# Fitting a Nanobody to a PqqD Family Protein, Mutation by Mutation

Let's begin with the surface the nanobody covered. It was a mostly greasy patch, built from a short strand, parts of several helices and the loops beside them, with a few polar and acidic residues mixed in. It belonged to a PqqD family protein from Rothia; the family is named after PqqD, a small protein that binds a precursor peptide in the biosynthesis of the cofactor PQQ. No one measured binding for this account: every structure and every outcome in it was computed.

Target, PqqD family protein: MEKQIDPLYLRAEHTAFVYETDLDDSQEGSDKLYLANLLTSELLVLEGSGPVIWDLLDEPKTANTLMTQVAETFEVSVETVEGPVLSFLSSLENQGFVQH

Starting nanobody: EVQLQASGGGLVQAGGSLRLSCAASGRDISYFDVAWFRQAPGKEREFVTAIENFIASKSYTDSVKGRFTISRDNAKNTVYLEMNSLKPEDTAVYYCATALFLPTTNVDDEDEYDYWGQGTQVTVSS

Predicted structure:
Amino acid sequence: MEKQIDPLYLRAEHTAFVYETDLDDSQEGSDKLYLANLLTSELLVLEGSGPVIWDLLDEPKTANTLMTQVAETFEVSVETVEGPVLSFLSSLENQGFVQH
Amino acid sequence: EVQLQASGGGLVQAGGSLRLSCAASGRDISYFDVAWFRQAPGKEREFVTAIENFIASKSYTDSVKGRFTISRDNAKNTVYLEMNSLKPEDTAVYYCATALFLPTTNVDDEDEYDYWGQGTQVTVSS
């Protein structure tokens, strides 16, 4: 019988990323993060809260841990972030940038 | 707390262009979803466009696609609406609104937006 554990979300293998400020010396007014799936050549650009969540995935975490950390970061309730964070993680997984 | 100031409206001939500004104060708007809504005389307020907070993604109602562009300048804490190829049907009071961080998946639902600016009038003549 396989042991069931809570799934950990992590950045997918073969994902490259770069912050916009690392590409251009004089970018203003944007905190964009460029993601590329090196297997599919898919590109996704994160901004706003997206790069914050990507940074939190520098180590594998459960969805509940991520939601708690996001809620603490933005000083809002976990209830406020639960739906949006789960939807974002699902979108990243569907596009091949996150796995669990 | 976020305060929003919408500006840049005016009178323009059909085919013309305008740029609306939504300047924010109180909080860093880069972490918010920001939307523009409009209300024509005698009609309900309707969704125009939004810029999302997680992904560099923009949504547009069908009638403005290809003509309107939403953008964000985080250094100025301001969101812009570039309106090109304006039509008389675009005549309305335009409102900007923000969600206090992380709205639900329904960006065109005005009830999801916590902070609203005062409107700016756009009038497009024939």
């Amino acid at each position: 019988m396989e042991k069931q554990i809570d799934p950990l979300y992590l950045r997918a293998e073969h994902t490259a990323f770069v912050y916009e400020t690392d590409l251009d010396d004089s970018q203003e007014g944007s905190d964009k993060l460029y993601l590329a799936n090196l297997l599919t050549s898919e590109l996704l650009v994160l901004e706003g809260s997206g790069p914050v969540i990507w940074d939190l995935l520098d180590e594998p975490k459960t969805a509940n841990t991520l939601m708690t950390q996001v809620a603490e970061t933005f000083e809002v309730s976990v209830e406020t972030v639960e739906g949006p964070v789960l939807s974002f993680l699902s979108s990243l997984e569907n596009q091949g940038f996150v796995q669990h | 707390e976020v305060q929003l100031q919408a500006s840049g409206g005016g009178l323009v001939q059909a085919g013309g262009s305008l740029r609306l500004s939504c300047a924010a104060s109180g909080r860093d708007i880069s972490y918010f979803d920001v939307a523009w809504f409009r209300q024509a005389p005698g009609k309900e307020r309707e969704f125009v466009t939004a810029i999302e907070n997680f992904i560099a993604s923009k949504s547009y109602t069908d009638s403005v696609k290809g003509r309107f562009t939403i953008s964000r300048d985080n250094a100025k804490n301001t969101v812009y609406l570039e309106m090109n190829s304006l039509k008389p049907e675009d005549t309305a009071v335009y409102y900007c609104a923000t969600a206090l961080f992380l709205p639900t998946t329904n960006v065109d639902d005005e009830d999801e937006y916590d902070y609203w600016g005062q409107g700016t009038q756009v009038t497009v003549s024939s």

Residues were numbered sequentially along each chain, not by an antibody scheme.

In the starting model, three parts of the nanobody did most of the work. In CDR2, Asn53, Phe54 and Ala56 hydrogen-bonded along target residues Val45 to Ser49, while the side chains of Phe54 and Ile55 sat against target Leu44, Ile53, Pro84 and Phe88. In CDR3, Phe101 lay against target Val70, Phe74 and Val76. From CDR1, Tyr31 covered target Gly48 and Phe74. This design was the first template, and each variant was compared with the template of its moment.

## Phe54Ile + Ile55Val + Phe101Val

This variant trimmed three greasy side chains at once, and it was predicted to weaken binding severely. The template stayed. Phe54 had touched target Ser49, Ile53, Pro84 and Phe88, Ile55 had touched Leu44 and Phe88, and Phe101 had filled the space by Phe74. The model found no trustworthy placement for the variant, so its new contacts can't be read. Lost aromatic bulk may have been the problem, but three mutations moved together and none can be blamed alone.

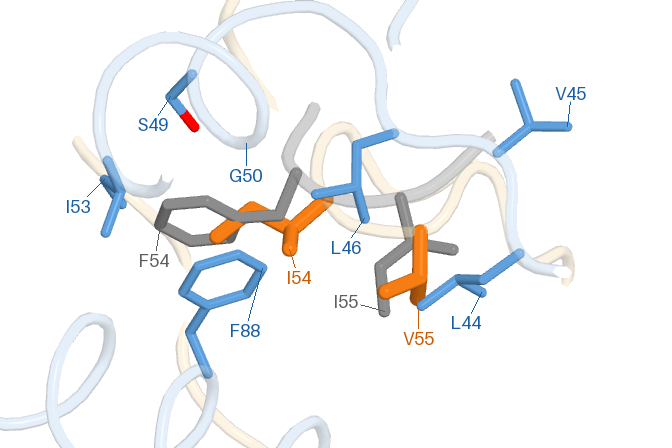
Close-up of Phe54Ile + Ile55Val, with the old side chains in gray, the new ones in orange and target residues including Leu44, Ile53 and Phe88 in blue. These views use one predicted model apiece and draw its polar contacts as dashes; the description keeps to bonds found in a majority of the models.

## Phe101Arg

Here a single mutation put a positive charge in the middle of CDR3. It was predicted to be very harmful, and the template was kept. Phe101 had rested on target Ser49, Val70, Phe74 and Val76, and with arginine no reliable pose emerged. The likely reason is that a charged side chain was a poor match for such a greasy neighborhood.

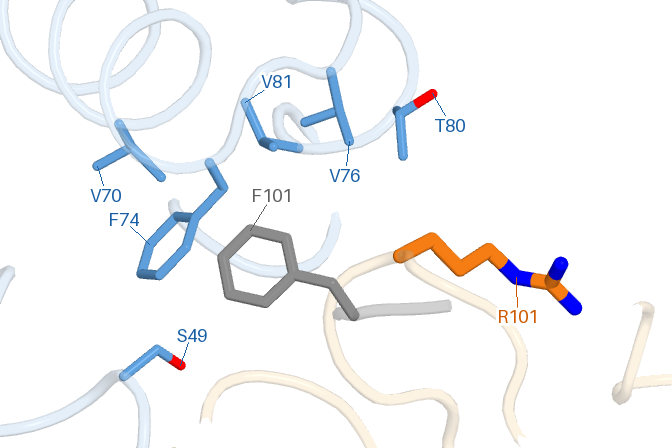
Close-up of Phe101Arg, with target residues including Val70, Phe74 and Val76.

## Phe54Gly + Ile55Ala + Phe101Tyr

Two CDR2 side chains shrank while Phe101 gained a hydroxyl. The result was expected to be a far weaker binder, so the template didn't change. Again the model could not settle on a dependable pose. Glycine and alanine offered much less greasy surface to target Ile53, Pro84 and Phe88 than the originals had, which may have mattered. The share owed to Phe101Tyr can't be separated out.

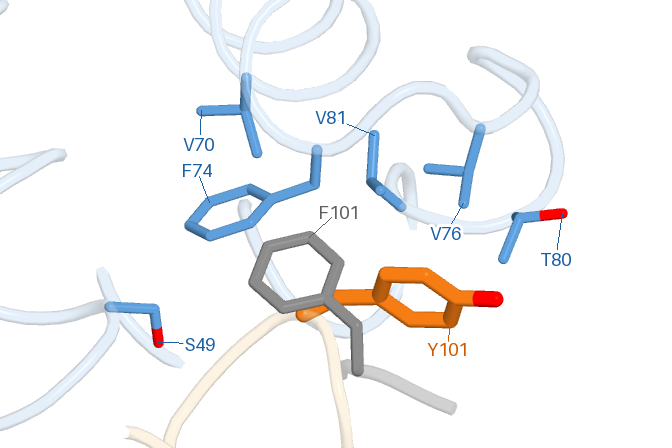
Close-up of Phe101Tyr, with target residues including Ser49, Val70, Phe74 and Val76.

## Pro103Tyr

Near the tip of CDR3, a proline became a tyrosine. This mutation was predicted to strengthen binding plainly, and the variant became the new template. Pro103 had only grazed target Pro84. Tyr103 lay against Pro84, Ser87, Phe88 and Ser91, and also hydrogen-bonded to Ser91. Tyrosine probably suited this mixed spot because it brought both an aromatic ring and a polar hydroxyl.

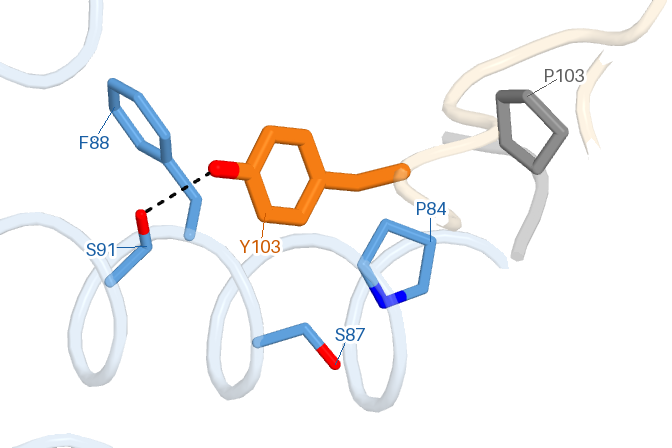
Close-up of Pro103Tyr, the old binder laid onto the new pose, with target residues Pro84, Ser87, Phe88 and Ser91.

## Ile55Tyr + Leu100Tyr + Tyr103Thr

This variant added two tyrosines and removed the one at 103. It was predicted to weaken binding plainly, and the template held. Not every contact suffered: Tyr55 reached target Leu44, Leu46 and Phe88 and hydrogen-bonded to Ser91, and framework Arg72 gained a salt bridge with target Glu47. Tyr100, however, traded Thr80 for Val76, and Thr103 merely brushed Ser87. The smaller threonine's lost contacts may have outweighed the gains, though the mutations were never separated.

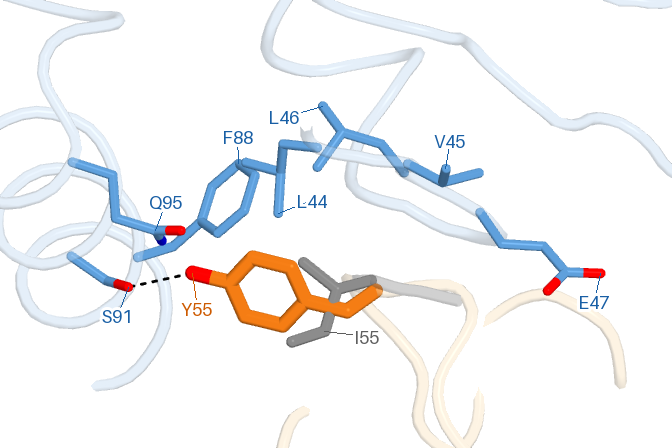
Close-up of Ile55Tyr, with target residues including Leu44, Leu46, Phe88 and Ser91.

## Ile51Val + Ile55Leu + Leu100Pro

Now came two modest swaps between greasy residues, plus a proline in CDR3. The variant was expected to be a far weaker binder, and the template remained. In the template, Ile51 had little contact with the target beyond a light touch on Glu47, Ile55 covered Leu44 and Phe88, and Leu100 sat on Thr80. The variant had no pose worth reading. Proline restricts a backbone and could have disturbed the loop, but that is only a guess among three candidates.

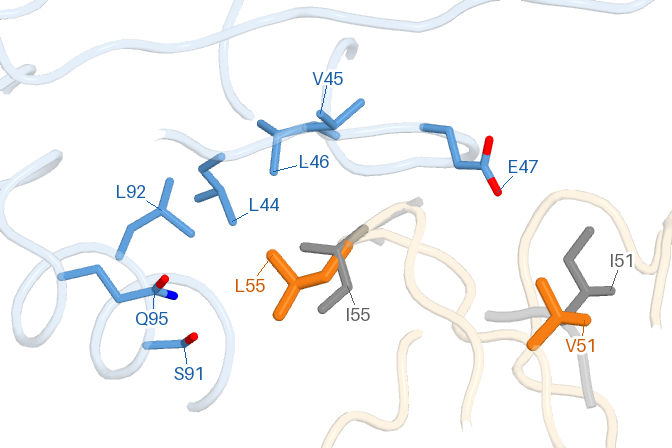
Close-up of Ile55Leu + Ile51Val, with target residues including Leu44, Leu46 and Glu47.

## Ile55Thr

This was a clean test of one CDR2 position, and the mutation was predicted to be plainly harmful. The template was unchanged. Where Ile55 had sat firmly against target Leu44 and Phe88, Thr55 made only glancing contacts there. Next door, Ala56 lost its backbone pairing with target Val45, and Asn53 lost a hydrogen bond to the backbone of Ser49. Threonine, smaller and more polar, probably gave this greasy spot too little.

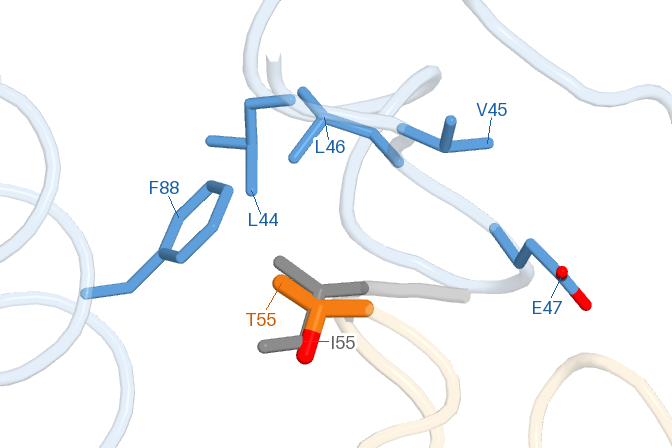
Close-up of Ile55Thr, with target residues Leu44, Val45, Leu46, Glu47 and Phe88.

## Leu100Asn

A greasy CDR3 residue became a polar one of similar size. Binding was predicted to weaken severely, and the template stayed in place. Leu100 had touched target Thr80; Asn100 held no lasting contact. The loss spread along the loop, as Phe101 let go of target Pro84 and Tyr103 let go of Ser87 and Phe88. Asparagine's polarity was probably the poorer fit here.

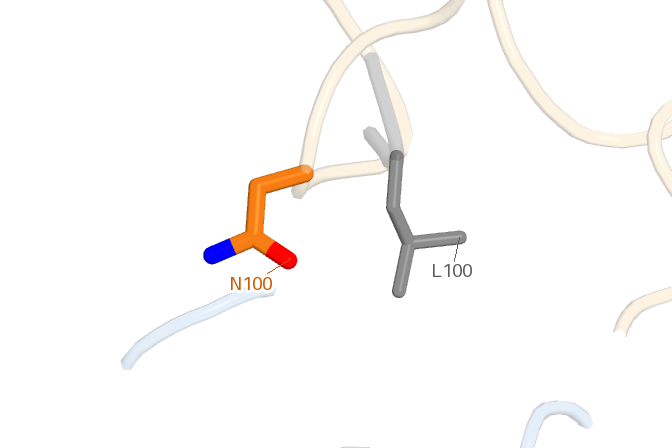
Close-up of Leu100Asn, the old binder laid onto the new pose, with no target residue close enough to be drawn.

## Phe54Tyr + Ile55Leu + Phe101Tyr

These three mutations kept the side chains large, adding two hydroxyls and reshaping one aliphatic residue. Even so, the variant was predicted to be very harmful, and the template carried on. By this stage Phe101 lay against target Phe74, Val81 and Pro84. No credible pose replaced that arrangement. The added hydroxyls may have sat badly among greasy residues, but the trio can't be untangled.

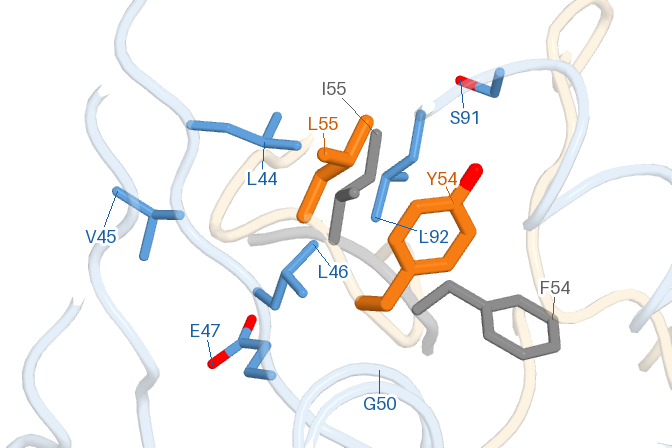
Close-up of Phe54Tyr + Ile55Leu, with target residues including Leu44, Leu46, Glu47 and Gly50.

## Tyr31Leu + Leu100Thr + Phe101Ser

This variant removed two aromatic rings and a leucine. It was expected to be a far weaker binder, and the template was retained. Tyr31 had covered target Gly48, Ser49 and Phe74, close to the Phe74 contact of Phe101. The model left the variant without a clear position on the target. Losing so much greasy and aromatic surface is a plausible cause, shared among all three changes.

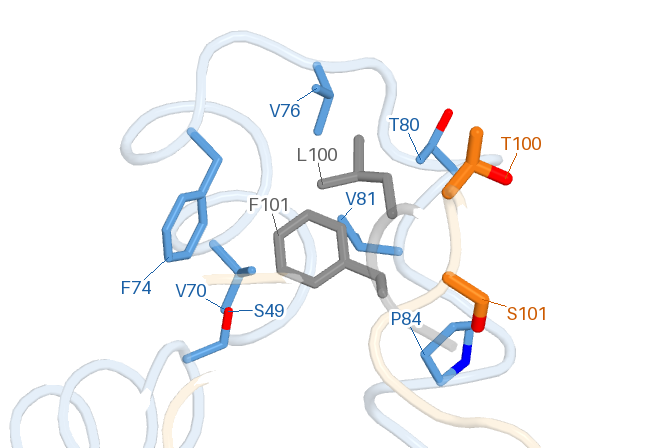
Close-up of Phe101Ser + Leu100Thr, the variant laid onto the template's pose, with target residues including Val70, Phe74, Val81 and Pro84.

## Ser30Arg

Back in CDR1, a small serine became a long, positively charged arginine. The mutation was predicted to strengthen binding plainly, and this variant became the template. Ser30 had just skimmed target Gly48; Arg30 lay against Gly48 and the acidic Asp31 of the target. Framework Arg72 also formed salt bridges with target Asp31 and Glu47, while Asn53 gave up two hydrogen bonds. Positive charge beside acidic residues is the likely benefit.

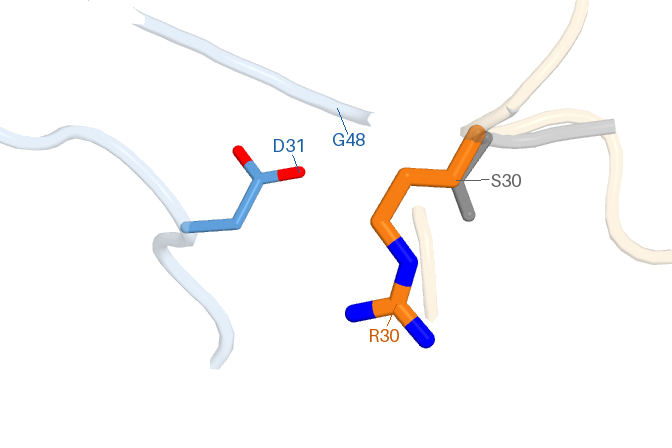
Close-up of Ser30Arg, with target residues Asp31 and Gly48.

## Val34Thr + Phe54Gly + Tyr103Pro

This one removed two aromatic side chains, returning position 103 to proline, and altered a residue with no steady target contact. Surprisingly, the variant was predicted to be harmless, neither better nor worse, and the template was left alone. Gly54 kept the backbone pairing with target Glu47 but lost every side-chain contact, and Pro103 only skimmed Ser87. Ile55 picked up target Leu92, and Asn53 rearranged its bonding to Ser49. These contacts don't explain why so much loss cost so little.

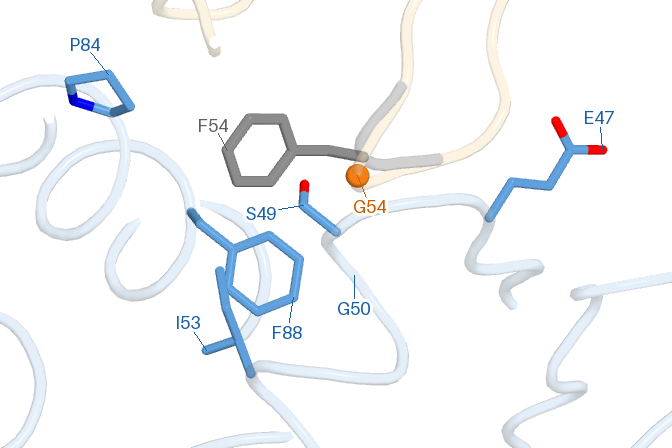
Close-up of Phe54Gly, with target residues including Glu47, Ile53, Pro84 and Phe88.

## Ile55Met

Next, isoleucine gave way to the more flexible methionine. On its own, the mutation was predicted to weaken binding plainly, so the template stood. Yet Met55 touched the same target residues, Leu44 and Phe88. Asn74 swapped a hydrogen bond to the backbone of target Gly29 for one to Asp31. The contacts give no clear reason for the loss.

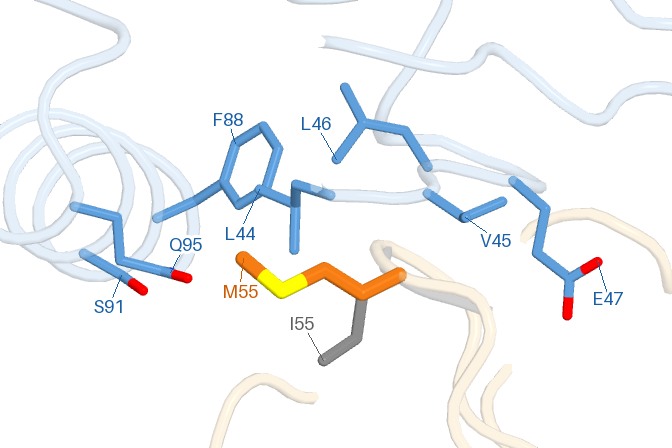
Close-up of Ile55Met, with target residues including Leu44, Leu46 and Phe88.

## Leu102Ile

This mutation exchanged one greasy CDR3 residue for another of the same size. It was expected to make neither a stronger nor a weaker binder, and the template was kept. Leu102 had no steady target contact, and Ile102 only grazed Pro84. Around it, Phe54 gained target Val85, while Tyr103 gained Gly83 but lost Phe88 and its hydrogen bond to Ser91. Those gains and losses may roughly have canceled.

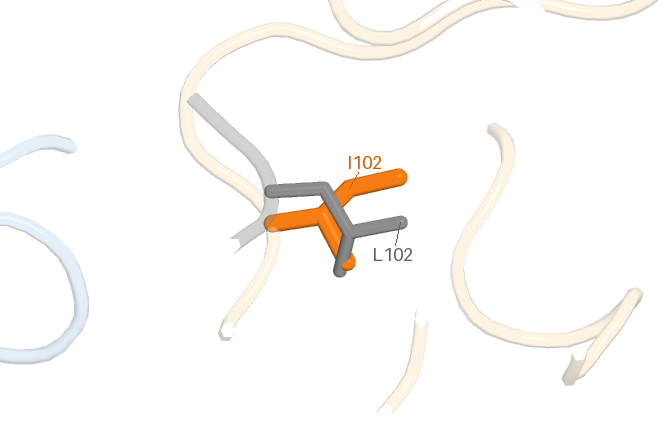
Close-up of Leu102Ile, with no target residue close enough to be drawn.

## Phe101Gln

Here the central CDR3 aromatic was replaced by a polar, uncharged side chain. The variant was predicted to be a far weaker binder, and the template remained. Phe101 had been touching target Ser49, Val70, Phe74, Val81 and Pro84, whereas Gln101 managed a faint contact with Thr80. Leu102 reached Val81, but that didn't make up for it. A polar chain was probably a poor substitute for phenylalanine in this greasy setting.

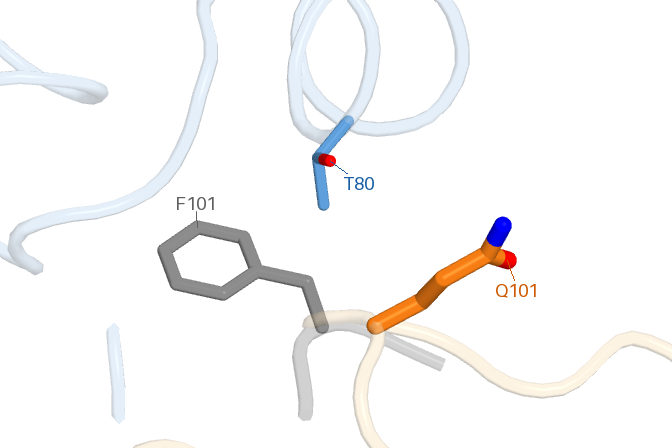
Close-up of Phe101Gln, the old binder laid onto the new pose, with target residue Thr80.

## Ile55Met + Ala56Gly + Leu102Ile

Two mutations already seen singly returned, joined by a new one at position 56. Together they were predicted to strengthen binding plainly, and the variant became the template. Met55 now reached target Leu46 as well as Leu44 and Phe88. Gly56 lost the backbone pairing with Val45, but Phe54 gained one with target Gly50 and touched Val85. Met55 alone had looked harmful and Ile102 neutral, so the gain may have depended on the combination or on Gly56, which was never tried alone.

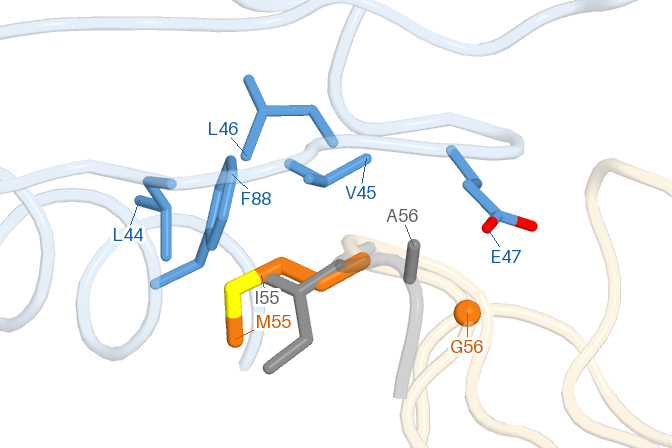
Close-up of Ile55Met + Ala56Gly, with target residues including Leu44, Val45, Leu46 and Phe88.

## Phe54Val

With position 54 isolated at last, phenylalanine became valine. This was predicted to be very harmful, and the template didn't move. Val54 kept both backbone pairings, with target Glu47 and Gly50, but its side chain held only Phe88, having lost Ile53, Pro84 and Val85. Phe101 also let go of Val85. The smaller side chain probably covered too little greasy surface, although the earlier combination with Gly54 warns against a simple size rule.

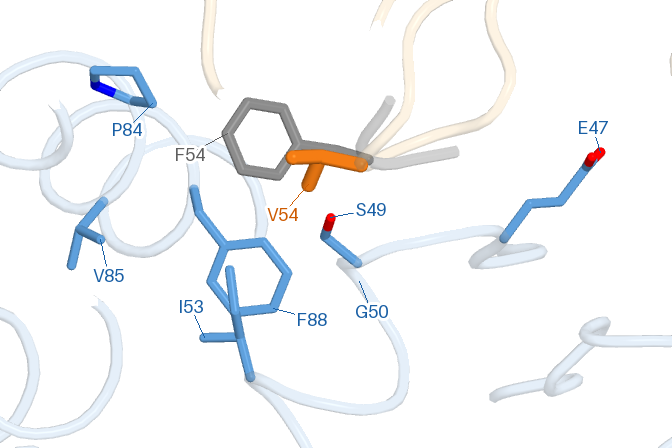
Close-up of Phe54Val, with target residues including Ile53, Pro84, Val85 and Phe88.

## Tyr31Asp

This mutation replaced a CDR1 aromatic with a small acidic residue. Binding was predicted to weaken severely, and the template was kept. Tyr31 of the binder had lain against target Gly48, Ser49 and Phe74. With aspartate, the model gave no placement to rely on. A short, negatively charged side chain was probably a poor replacement for an aromatic ring beside Phe74.

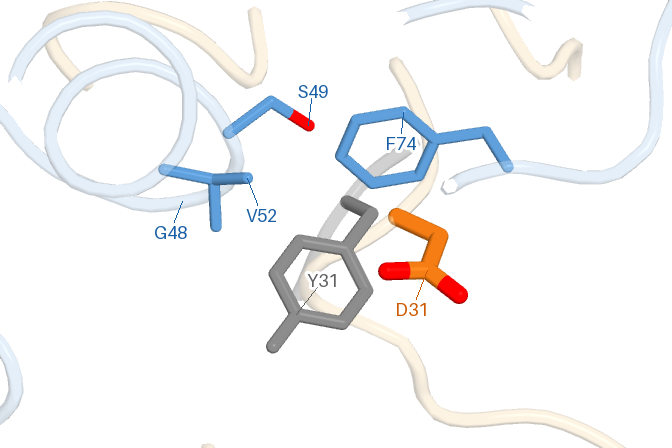
Close-up of Tyr31Asp, with target residues including Gly48, Ser49 and Phe74.

## Gly56Lys

Finally, the glycine in CDR2 became a long, positively charged lysine. The variant was expected to be a far weaker binder, and the template stayed. On paper it looked attractive: Lys56 restored the backbone pairing with target Val45 and lay against the acidic Glu47. Elsewhere, Arg27 lost its hydrogen bond to the backbone of Phe74, and Asn53 lost one to Ser49. Those losses seem too modest to explain so large a drop.

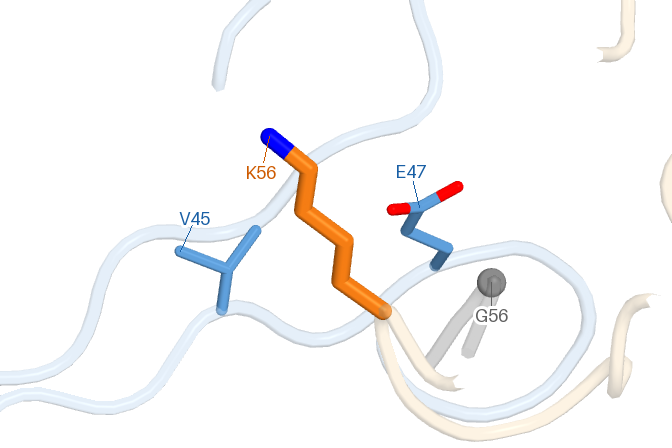
Close-up of Gly56Lys, with target residues Val45 and Glu47.

## The design that came out on top

The last template was the overall best, and was predicted to bind far more strongly than the starting nanobody. It carried Ser30Arg, Ile55Met, Ala56Gly, Leu102Ile and Pro103Tyr.

Final nanobody: EVQLQASGGGLVQAGGSLRLSCAASGRDIRYFDVAWFRQAPGKEREFVTAIENFMGSKSYTDSVKGRFTISRDNAKNTVYLEMNSLKPEDTAVYYCATALFIYTTNVDDEDEYDYWGQGTQVTVSS

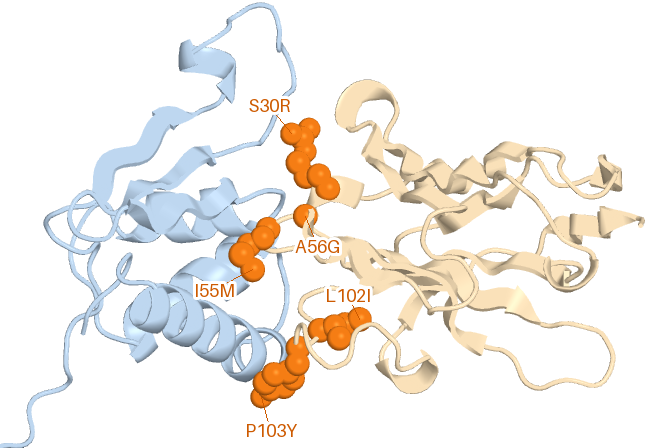
The whole final complex, with the target in pale blue, the binder in pale orange and the side chains that differ from the start as orange spheres.

## What this target wants from a binder

The predictions favored a greasy, aromatic core with positive charge placed near the target's acids. Phe101 was the most consistent anchor, resting by the end on target Val70, Phe74, Val81, Pro84 and Val85. Arginine and glutamine failed there alone, and valine, tyrosine and serine failed in combinations. Tyr31 also looked worth keeping as an aromatic, since aspartate failed alone and leucine failed in company. Leu100 favored a greasy side chain over asparagine, with its other replacements tested only in groups.

In CDR2, Phe54 looked better than valine, but the harmless combination containing glycine leaves its importance uncertain. Position 55 favored a greasy side chain over threonine; methionine appeared to pay only alongside Gly56 and Ile102. Position 56 favored glycine over lysine in the final setting, for reasons the contacts don't show.

Tyr103 helped when introduced alone, through contacts around target Pro84 and Ser87, though one combination did without it at no predicted cost. Arg30 and Arg72 suited the neighborhood of target Asp31 and Glu47. What the predictions advised against was polarity or charge at 101, acid at 31, and the assumption that more contacts always mean stronger binding.